The starting design was an antibody Fv that sat against a largely helical patch of a Streptomyces anti-anti-sigma factor, reaching it with loops from both chains. The structures and binding outcomes described here are all predictions, with no experimental measurement behind them.

Target sequence: MSLNSIELARQDRVAVVTLRHDIDLENGSEVTAAFQRARTESGTEATLLDLAELTFADSALLNLILLARAEHEQAQRPFVLCGPLHSAIQRLFEITGVIDILIVADTHEDGLRQLNKLLDG

Starting design, numbered sequentially along each chain: VH: QVQLVQSGAEVKKPGASVKVSCKASGYTFTSEGTHWVRQAPGQGLEWMGYIHAEFGTTKYNEKFKGKATMTSDTSASTAYMELSSLRSDDTAVYYCARLGVTNLLLDYWGQGTTVTVSS VL: DIVMTQSPSTLSASVGDRVTITCKASQSIDDFLAWYQQKPGKAPKLLISDASTLQSGVPSRFSGSGSGTEFTLTISSLQPDDFATYFCQQDDTVPFTFGQGTKLEIK

Modelled complex:
């Protein structure tokens, strides 16, 4: 069992929230807190949500991600997700349709590149 | 108690349109997806697409793009499917079903609406 | 689209018989397979999810097995109430797709 299922880190001017393993309704308050901290992390201007190590999630997490996107949009703060998504997560995003409305970069590096472009423009 | 109640049977002429309703109760309508499935007489089941009001997502099976339009009225907890330019081969029973966002299953179905297209 | 091939199309059996219906997917769908029962004039009823998980209120004589591309629905001791058409459905990928159905006729 990993002790670091939810991690907030900084990479230059980007706050990076990493979700690992299984994230479900029981993790809701921790995920919310991580998104809140990321949005207000001193010295950062954008948020990357890294899902590459997320192996299971339910619709509660989707709700929190969509709320985080809305809150970042309100704050005019770029918010990008990255994979590569595990098959279970890909399936969840596809059958709910959120894959069509979220920005999901192929990799962590691609996500950072997209965010840096948005910040430099 | 979860329930989906559909509008009554319709008889239409070719070229007309029809709008089928699906009223949900016993759950939070906006939190769950509403899927549509058709069954032509004596035939199997065909998935047509879905609408999810809270996520703001819709998806159509390519076979029914241009034929079906799915909408919802969240204040009435009701999903709608409109079929346009009806042809005789649109004659079928049309079901709505809930996709539970927590379990991702089509676990509750409406009673079906028979649409008959004939001259 | 994932093609679901169901067999047999029609199955005649007596009360008490053990019956098996098979469903094949055109590509791996892991265990994302549901079984439905449909009686004449009624909507389909979900019996089994995730290939083998029995839904609440469904009699224990129903069971499901399989993963990947091949799946079975088994009724261990057929009862008169089991006369119906049975459908498999993959819920791995949209568009969701169904098998053509198996009509179970009880003698």
């Amino acid at each position: 069992m990993s002790l670091n299922s939810i991690e907030l880190a900084r990479q230059d001017r980007v706050a990076v929230v990493t979700l690992r393993h299984d994230i479900d309704l029981e993790n809701g308050s921790e995920v919310t807190a991580a998104f809140q901290r990321a949005r207000t992390e001193s010295g950062t201007e954008a948020t990357l949500l890294d899902l590459a190590e997320l192996t299971f999630a339910d619709s509660a997490l989707l709700n929190l991600i969509l709320l985080a996107r809305a809150e970042h949009e309100q704050a005019q703060r770029p918010f990008v997700l990255c994979g590569p998504l595990h098959s279970a997560i890909q399936r969840l995003f596809e059958i709910t349709g959120v894959i069509d409305i979220l920005i999901v970069a192929d990799t962590h590096e691609d996500g950072l590149r997209q965010l840096n472009k948005l910040l430099d423009g | 108690q979860v329930q989906l109640v559909q509008s009554g049977a319709e008889v239409k002429k070719p070229g007309a349109s029809v709008k089928v309703s699906c009223k949900a109760s016993g759950y939070t309508f906006t939190s769950e997806g509403t899927h549509w499935v058709r069954q032509a007489p004596g035939q199997g089941l065909e998935w047509m697409g879905y609408i999810h009001a809270e996520f703001g997502t819709t998806k159509y099976n390519e076979k029914f793009k241009g034929k079906a339009t799915m909408t919802s009225d969240t204040s009435a907890s009701t999903a709608y499917m409109e079929l346009s330019s009806l042809r005789s081969d649109d004659t079928a029973v049309y079901y709505c079903a809930r996709l539970g966002v927590t379990n991702l299953l089509l676990d509750y179905w409406g009673q079906g609406t028979t649409v008959t297209v004939s001259s | 689209d994932i093609v679901m091939t169901q067999s047999p199309s029609t199955l005649s059996a007596s009360v008490g018989d053990r019956v098996t219906i098979t469903c094949k997917a055109s590509q791996s769908i892991d265990d994302f397979l549901a079984w439905y029962q449909q009686k004449p004039g009624k909507a389909p009823k979900l019996l089994i999810s995730d290939a083998s998980t029995l839904q609440s209120g469904v009699p224990s004589r129903f069971s499901g097995s399989g993963s990947g591309t091949e799946f079975t629905l088994t009724i261990s001791s057929l009862q008169p109430d089991d006369f119906a058409t049975y459908f498999c459905q993959q819920d791995d990928t949209v568009p969701f797709t169904f098998g053509q159905g198996t009509k179970l006729e009880i003698k």

Target Ile95 lay among heavy-chain Tyr50 and Leu104 and light-chain Val94 and Phe96. Next to it, heavy-chain Phe55 covered a mostly nonpolar surface, while light-chain Phe32 and Asp91 held target Arg91. Each step below was compared with the parent sequence, meaning the best design up to that point.

Step 1, heavy-chain p.Leu105Val with light-chain p.Phe32Asp/p.Val94Ala, led to a loss of predicted affinity. Heavy-chain Leu105 had made no consistent contact, but light-chain Phe32 had rested on target Arg91 and light-chain Val94 on target Ile95. The variant could not be placed reliably on the target. Lost packing is a plausible cause, although the three mutations were not separated here.

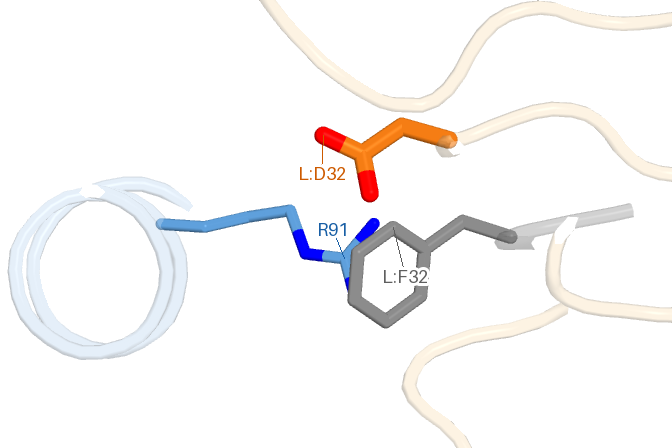
Light-chain p.Phe32Asp beside target Arg91, with the old side chain in gray, the new one in orange and the target in blue. The close-ups each come from a single predicted structure, whose polar contacts are dashed; a bond that most other predictions lack is treated as absent in the text.

If I had to sum up the prediction for step 2, heavy-chain p.Tyr50Trp/p.Lys59Asp/p.Val101Thr, in a word, it would be worse. Heavy-chain Tyr50 had lain against target Ile95 and Thr96 and hydrogen-bonded to the backbone of target Gly97. Heavy-chain Lys59 had grazed target Asp100, and heavy-chain Val101 had met target Ser59. No dependable arrangement emerged for the variant. Tryptophan may have been too bulky, or the new aspartate may have repelled target Asp100.

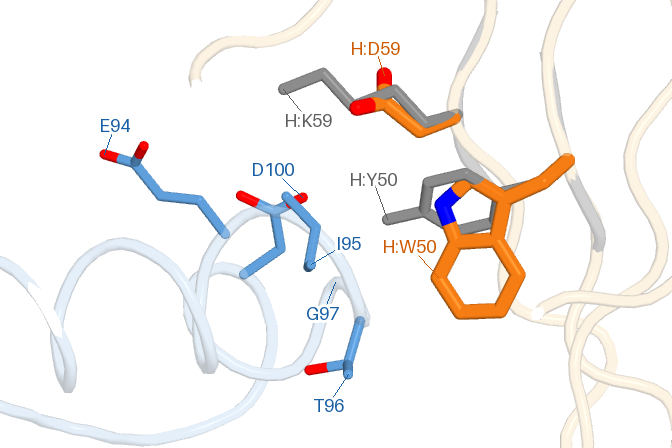
Heavy-chain p.Tyr50Trp/p.Lys59Asp overlaid on the parent's pose, with target Glu94, Ile95, Thr96, Gly97 and Asp100.

Step 3, light-chain p.Phe32Gln, was a loss for predicted binding. The CDR-L1 ring that had lain against target Arg91 gave way to a flexible polar side chain, and the binding mode became uncertain. An aromatic face offers arginine a broad, flat surface, which glutamine probably could not match.

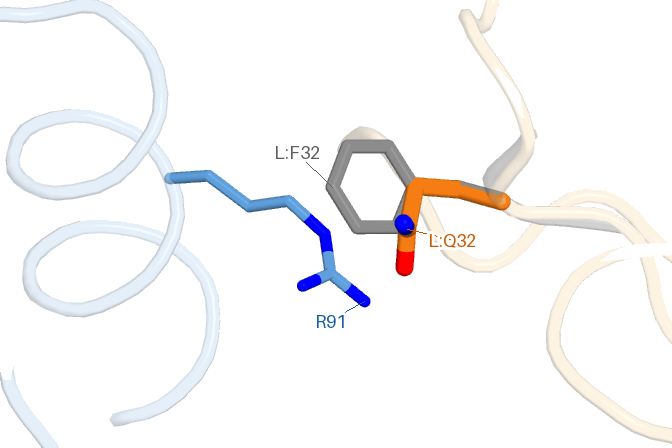
Light-chain p.Phe32Gln overlaid on the parent's pose, with target Arg91.

In step 4, light-chain p.Phe32Asp on its own appeared detrimental to modelled binding, and the complex was again poorly defined. An acid next to target Arg91 might seem attractive, but that arginine already had a salt bridge to light-chain Asp91. Taken with the glutamine result, this suggested that the ring was worth more than another polar partner.

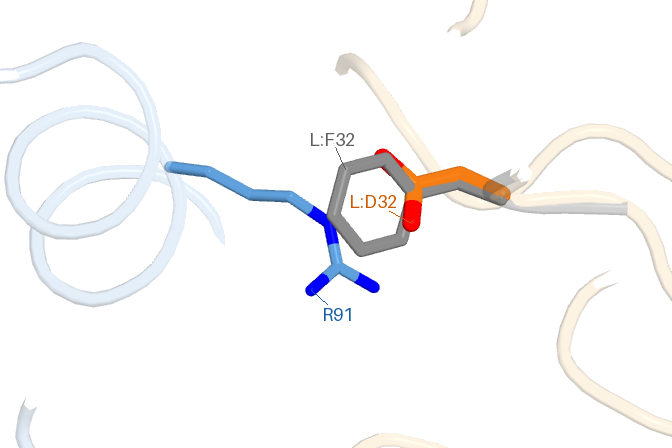
Light-chain p.Phe32Asp overlaid on the parent's pose, with target Arg91.

For step 5, heavy-chain p.Phe55Ser with light-chain p.Asp91Val/p.Thr93Asn, the model expected binding to fall. Heavy-chain Phe55 had covered target Leu62, Leu66, Thr96 and Val98, far more than serine could reach. Valine could not reproduce the salt bridge from light-chain Asp91 to target Arg91, while light-chain Thr93 had only brushed target Glu94. I suspect the first two mutations, but the variant gave no trustworthy structure and none was isolated.

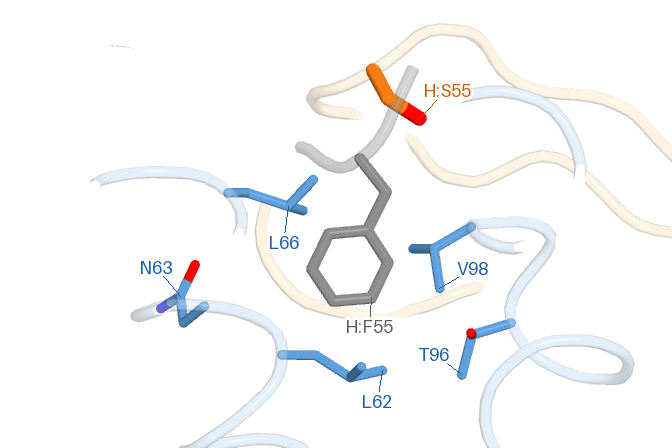
Heavy-chain p.Phe55Ser overlaid on the parent's pose, with target Leu62, Asn63, Leu66, Thr96 and Val98.

Step 6, heavy-chain p.Tyr50Phe, led to a gain in predicted affinity and became the parent sequence. Removing the hydroxyl cost this CDR-H2 residue its hydrogen bond to the backbone of target Gly97. The ring stayed on target Ile95 and Thr96, however, and now lay against Gly97 as well. A buried hydroxyl must repay the cost of leaving water, and in this setting it may not have done so.

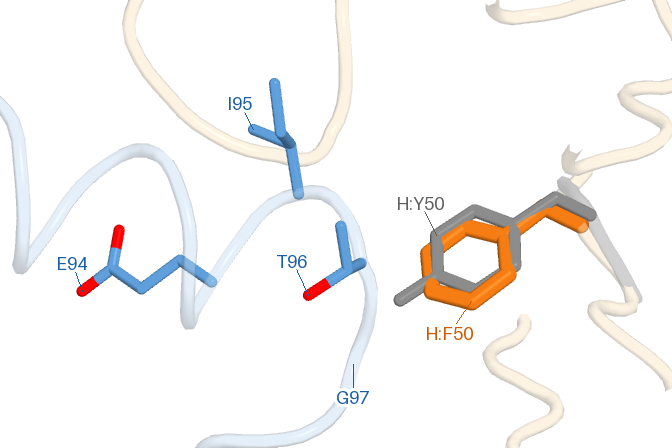
Heavy-chain p.Tyr50Phe with target Glu94, Ile95, Thr96 and Gly97.

Summed up briefly, step 7, heavy-chain p.Phe55Met, was predicted to be far worse. Methionine kept the position hydrophobic, yet the variant found no convincing placement. The surface formed by target Leu62, Leu66, Thr96 and Val98 therefore seemed to need the breadth and rigidity of a ring as well as a nonpolar partner.

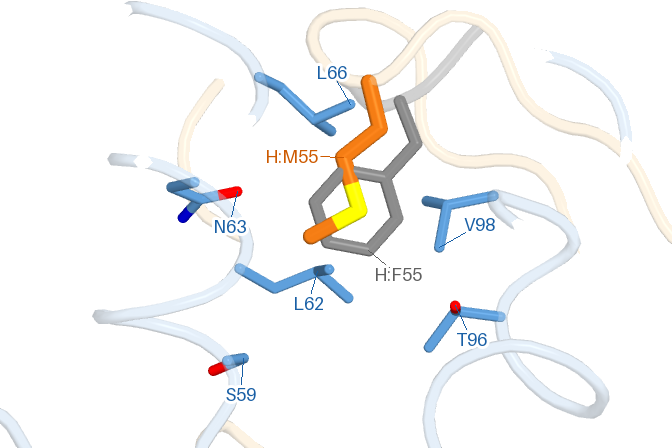
Heavy-chain p.Phe55Met with target Ser59, Leu62, Asn63, Leu66, Thr96 and Val98.

Step 8, light-chain p.Phe96Tyr, was a large loss for computed binding. This CDR-L3 phenylalanine had pressed against target Ile95, and with tyrosine there the Fv could not be positioned with confidence. The only addition was a hydroxyl, which presumably lacked either room or a hydrogen-bonding partner beside the isoleucine.

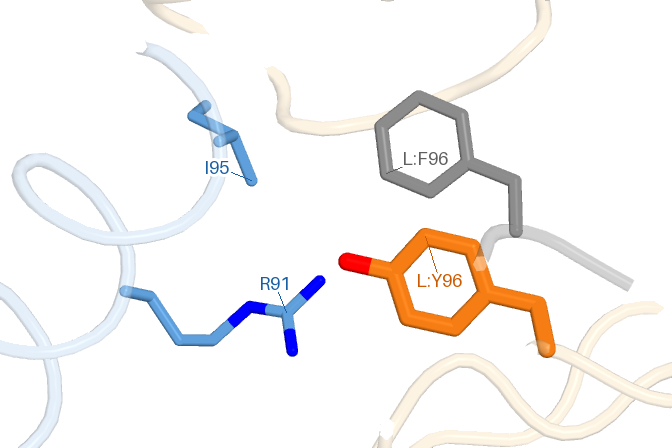
Light-chain p.Phe96Tyr with target Arg91 and Ile95.

In step 9, heavy-chain p.Phe50Tyr/p.Glu54Gly/p.Asn103Thr appeared detrimental to predicted binding. It returned the hydroxyl to the ring facing target Ile95, Thr96 and Gly97, and removed the glutamate that had hydrogen-bonded to target Asn63. Heavy-chain Asn103 had had no regular partner on the target. The resulting complex was too uncertain to read, and I could not assign the loss to any one mutation.

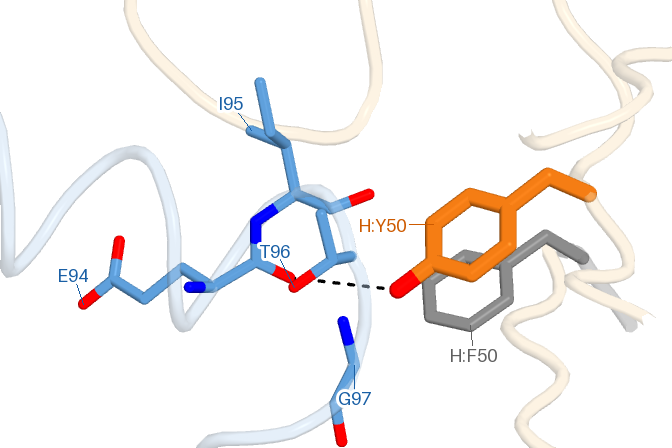
Heavy-chain p.Phe50Tyr with target Glu94, Ile95, Thr96 and Gly97.

For step 10, heavy-chain p.Phe55Thr/p.Val101Ser with light-chain p.Asp91Tyr, the model expected binding to fall sharply. As in step 5, the ring over target Leu62 and Leu66 disappeared together with the charge paired with target Arg91. The valine against target Ser59 was also replaced by a smaller, polar residue. No reliable binding mode remained, perhaps because both chains had given up an anchor at once.

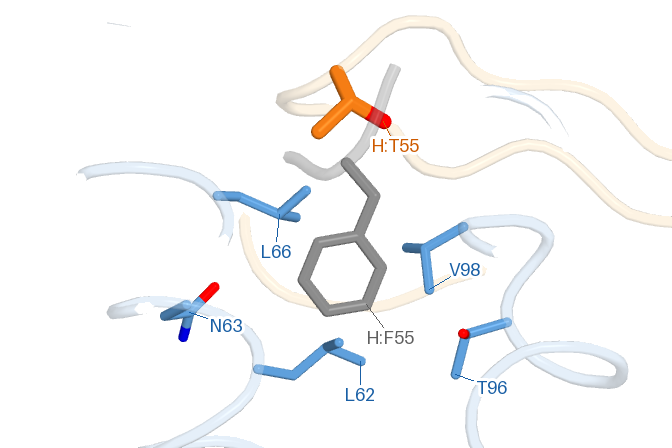
Heavy-chain p.Phe55Thr overlaid on the parent's pose, with target Leu62, Asn63, Leu66, Thr96 and Val98.

Step 11, heavy-chain p.Phe50Tyr/p.Glu54Gly/p.Gly100Lys, led to a large gain in predicted affinity, and all three mutations passed into the parent sequence. Heavy-chain Tyr50 kept the phenylalanine's packing on target Ile95, Thr96 and Gly97 and added hydrogen bonding to their backbone. Heavy-chain Gly54 only skimmed target Asn63, where the glutamate had made a hydrogen bond. Heavy-chain Lys100, like the glycine before it, made no lasting contact. Elsewhere, heavy-chain Phe55, Val101 and Thr102 gained packing against target Ser59, Thr96 and Asp58, respectively.

Step 9 had shared two of these mutations and fared worse, so the difference lay in adding heavy-chain Lys100, keeping heavy-chain Asn103, or both. Direct contacts at those positions did not explain it. My inference is that replacing a flexible glycine settled CDR-H3 and let the neighbouring residues seat better, but the lysine was never tested alone.

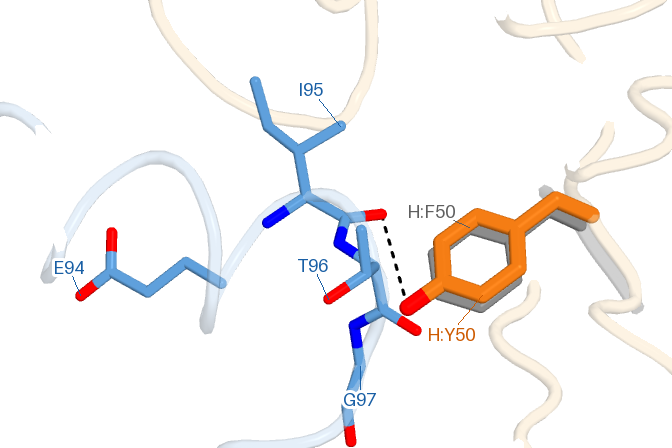
Heavy-chain p.Phe50Tyr with target Glu94, Ile95, Thr96 and Gly97.

If I had to sum up step 12, heavy-chain p.Thr102Arg, the computed verdict would be much worse. The threonine had fitted against the target loop residues Phe56 and Asp58, whereas arginine made only glancing contact with them. No salt bridge to the aspartate appeared. The site probably suited a short side chain and could not use a long one, despite the complementary charge.

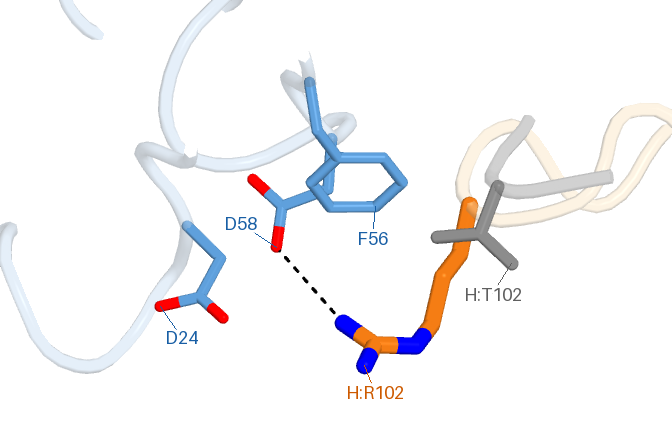
Heavy-chain p.Thr102Arg with target Asp24, Phe56 and Asp58.

Step 13, heavy-chain p.Glu32Leu, was a major loss for predicted binding and left the placement of the Fv in doubt. This CDR-H1 glutamate had scarcely reached target Ser59, so its contacts did not account for the size of the effect. It may have helped support the surrounding antibody loops.

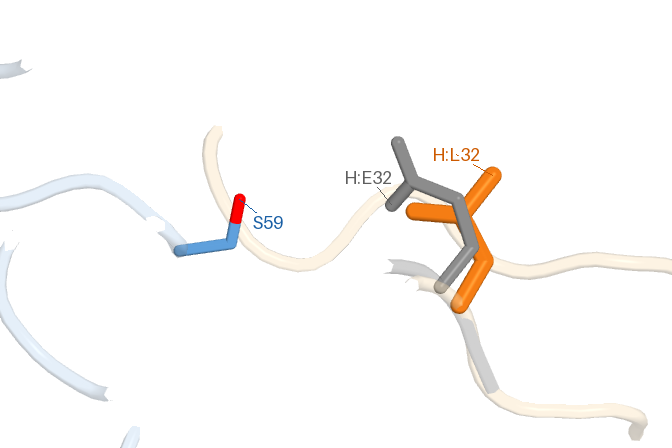
Heavy-chain p.Glu32Leu with target Ser59.

In step 14, light-chain p.Thr93Ser appeared beneficial to modelled binding and was kept. The threonine had made no steady contact in the parent sequence, and the serine just grazed target Ile95. So light a touch explained little, though dropping a methyl group may have eased the fit of CDR-L3.

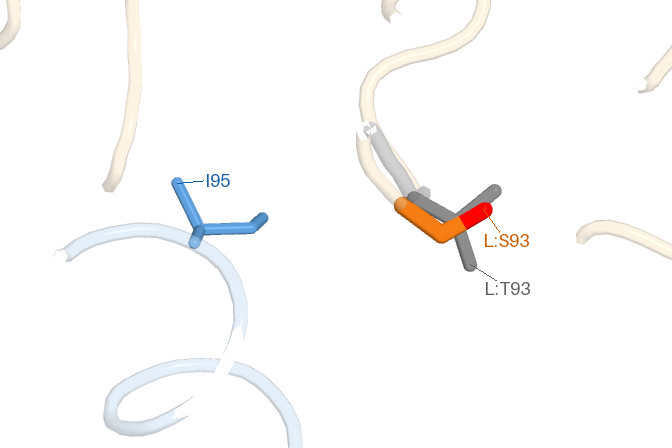
Light-chain p.Thr93Ser with target Ile95.

That variant was the best design overall: VH: QVQLVQSGAEVKKPGASVKVSCKASGYTFTSEGTHWVRQAPGQGLEWMGYIHAGFGTTKYNEKFKGKATMTSDTSASTAYMELSSLRSDDTAVYYCARLKVTNLLLDYWGQGTTVTVSS VL: DIVMTQSPSTLSASVGDRVTITCKASQSIDDFLAWYQQKPGKAPKLLISDASTLQSGVPSRFSGSGSGTEFTLTISSLQPDDFATYFCQQDDSVPFTFGQGTKLEIK

It differed from the start by heavy-chain p.Glu54Gly/p.Gly100Lys and light-chain p.Thr93Ser, and it was predicted to bind far better, with a confidently modelled interface. Several unmutated residues now had new contacts. Heavy-chain Lys59 formed a salt bridge with target Asp100, and heavy-chain Leu99 met target Ile95. The backbones of heavy-chain Ser31 and light-chain Asp92 hydrogen-bonded to target Ser59 and Arg91, respectively.

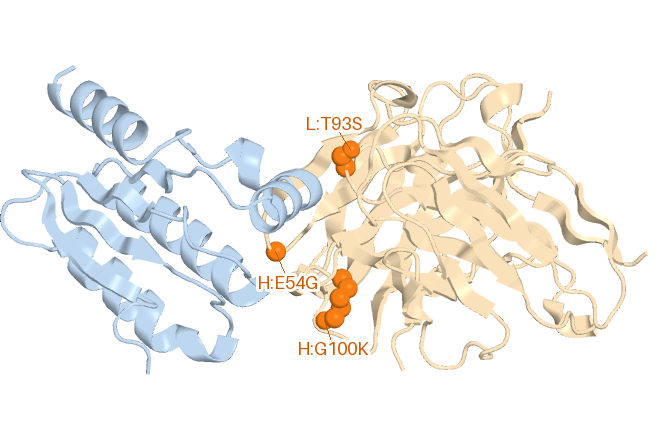
The whole final complex, with the target in pale blue, the binder in pale orange and the side chains that differ from the start as orange spheres.

Against this target, the predictions favored a hydrophobic enclosure for target Ile95, built from heavy-chain Tyr50, Leu99 and Leu104 and light-chain Phe96. At heavy-chain position 50, phenylalanine did better in the starting background, while the best design used tyrosine to engage the target backbone. The target's Leu62 and Leu66 surface was best served by phenylalanine at heavy-chain position 55. Target Arg91 suited a ring at light-chain position 32 and probably an acid at light-chain position 91, and the target's Phe56 and Asp58 loop suited the compact heavy-chain Thr102.

Around that core, the predictions favored light-chain Ser93, the retained heavy-chain Glu32, and heavy-chain Gly54 and Lys100 as a set with Tyr50. They argued against trading the contact rings for small or flexible side chains, adding a hydroxyl to light-chain Phe96, or giving up a well-fitted residue merely to put a charge near its opposite.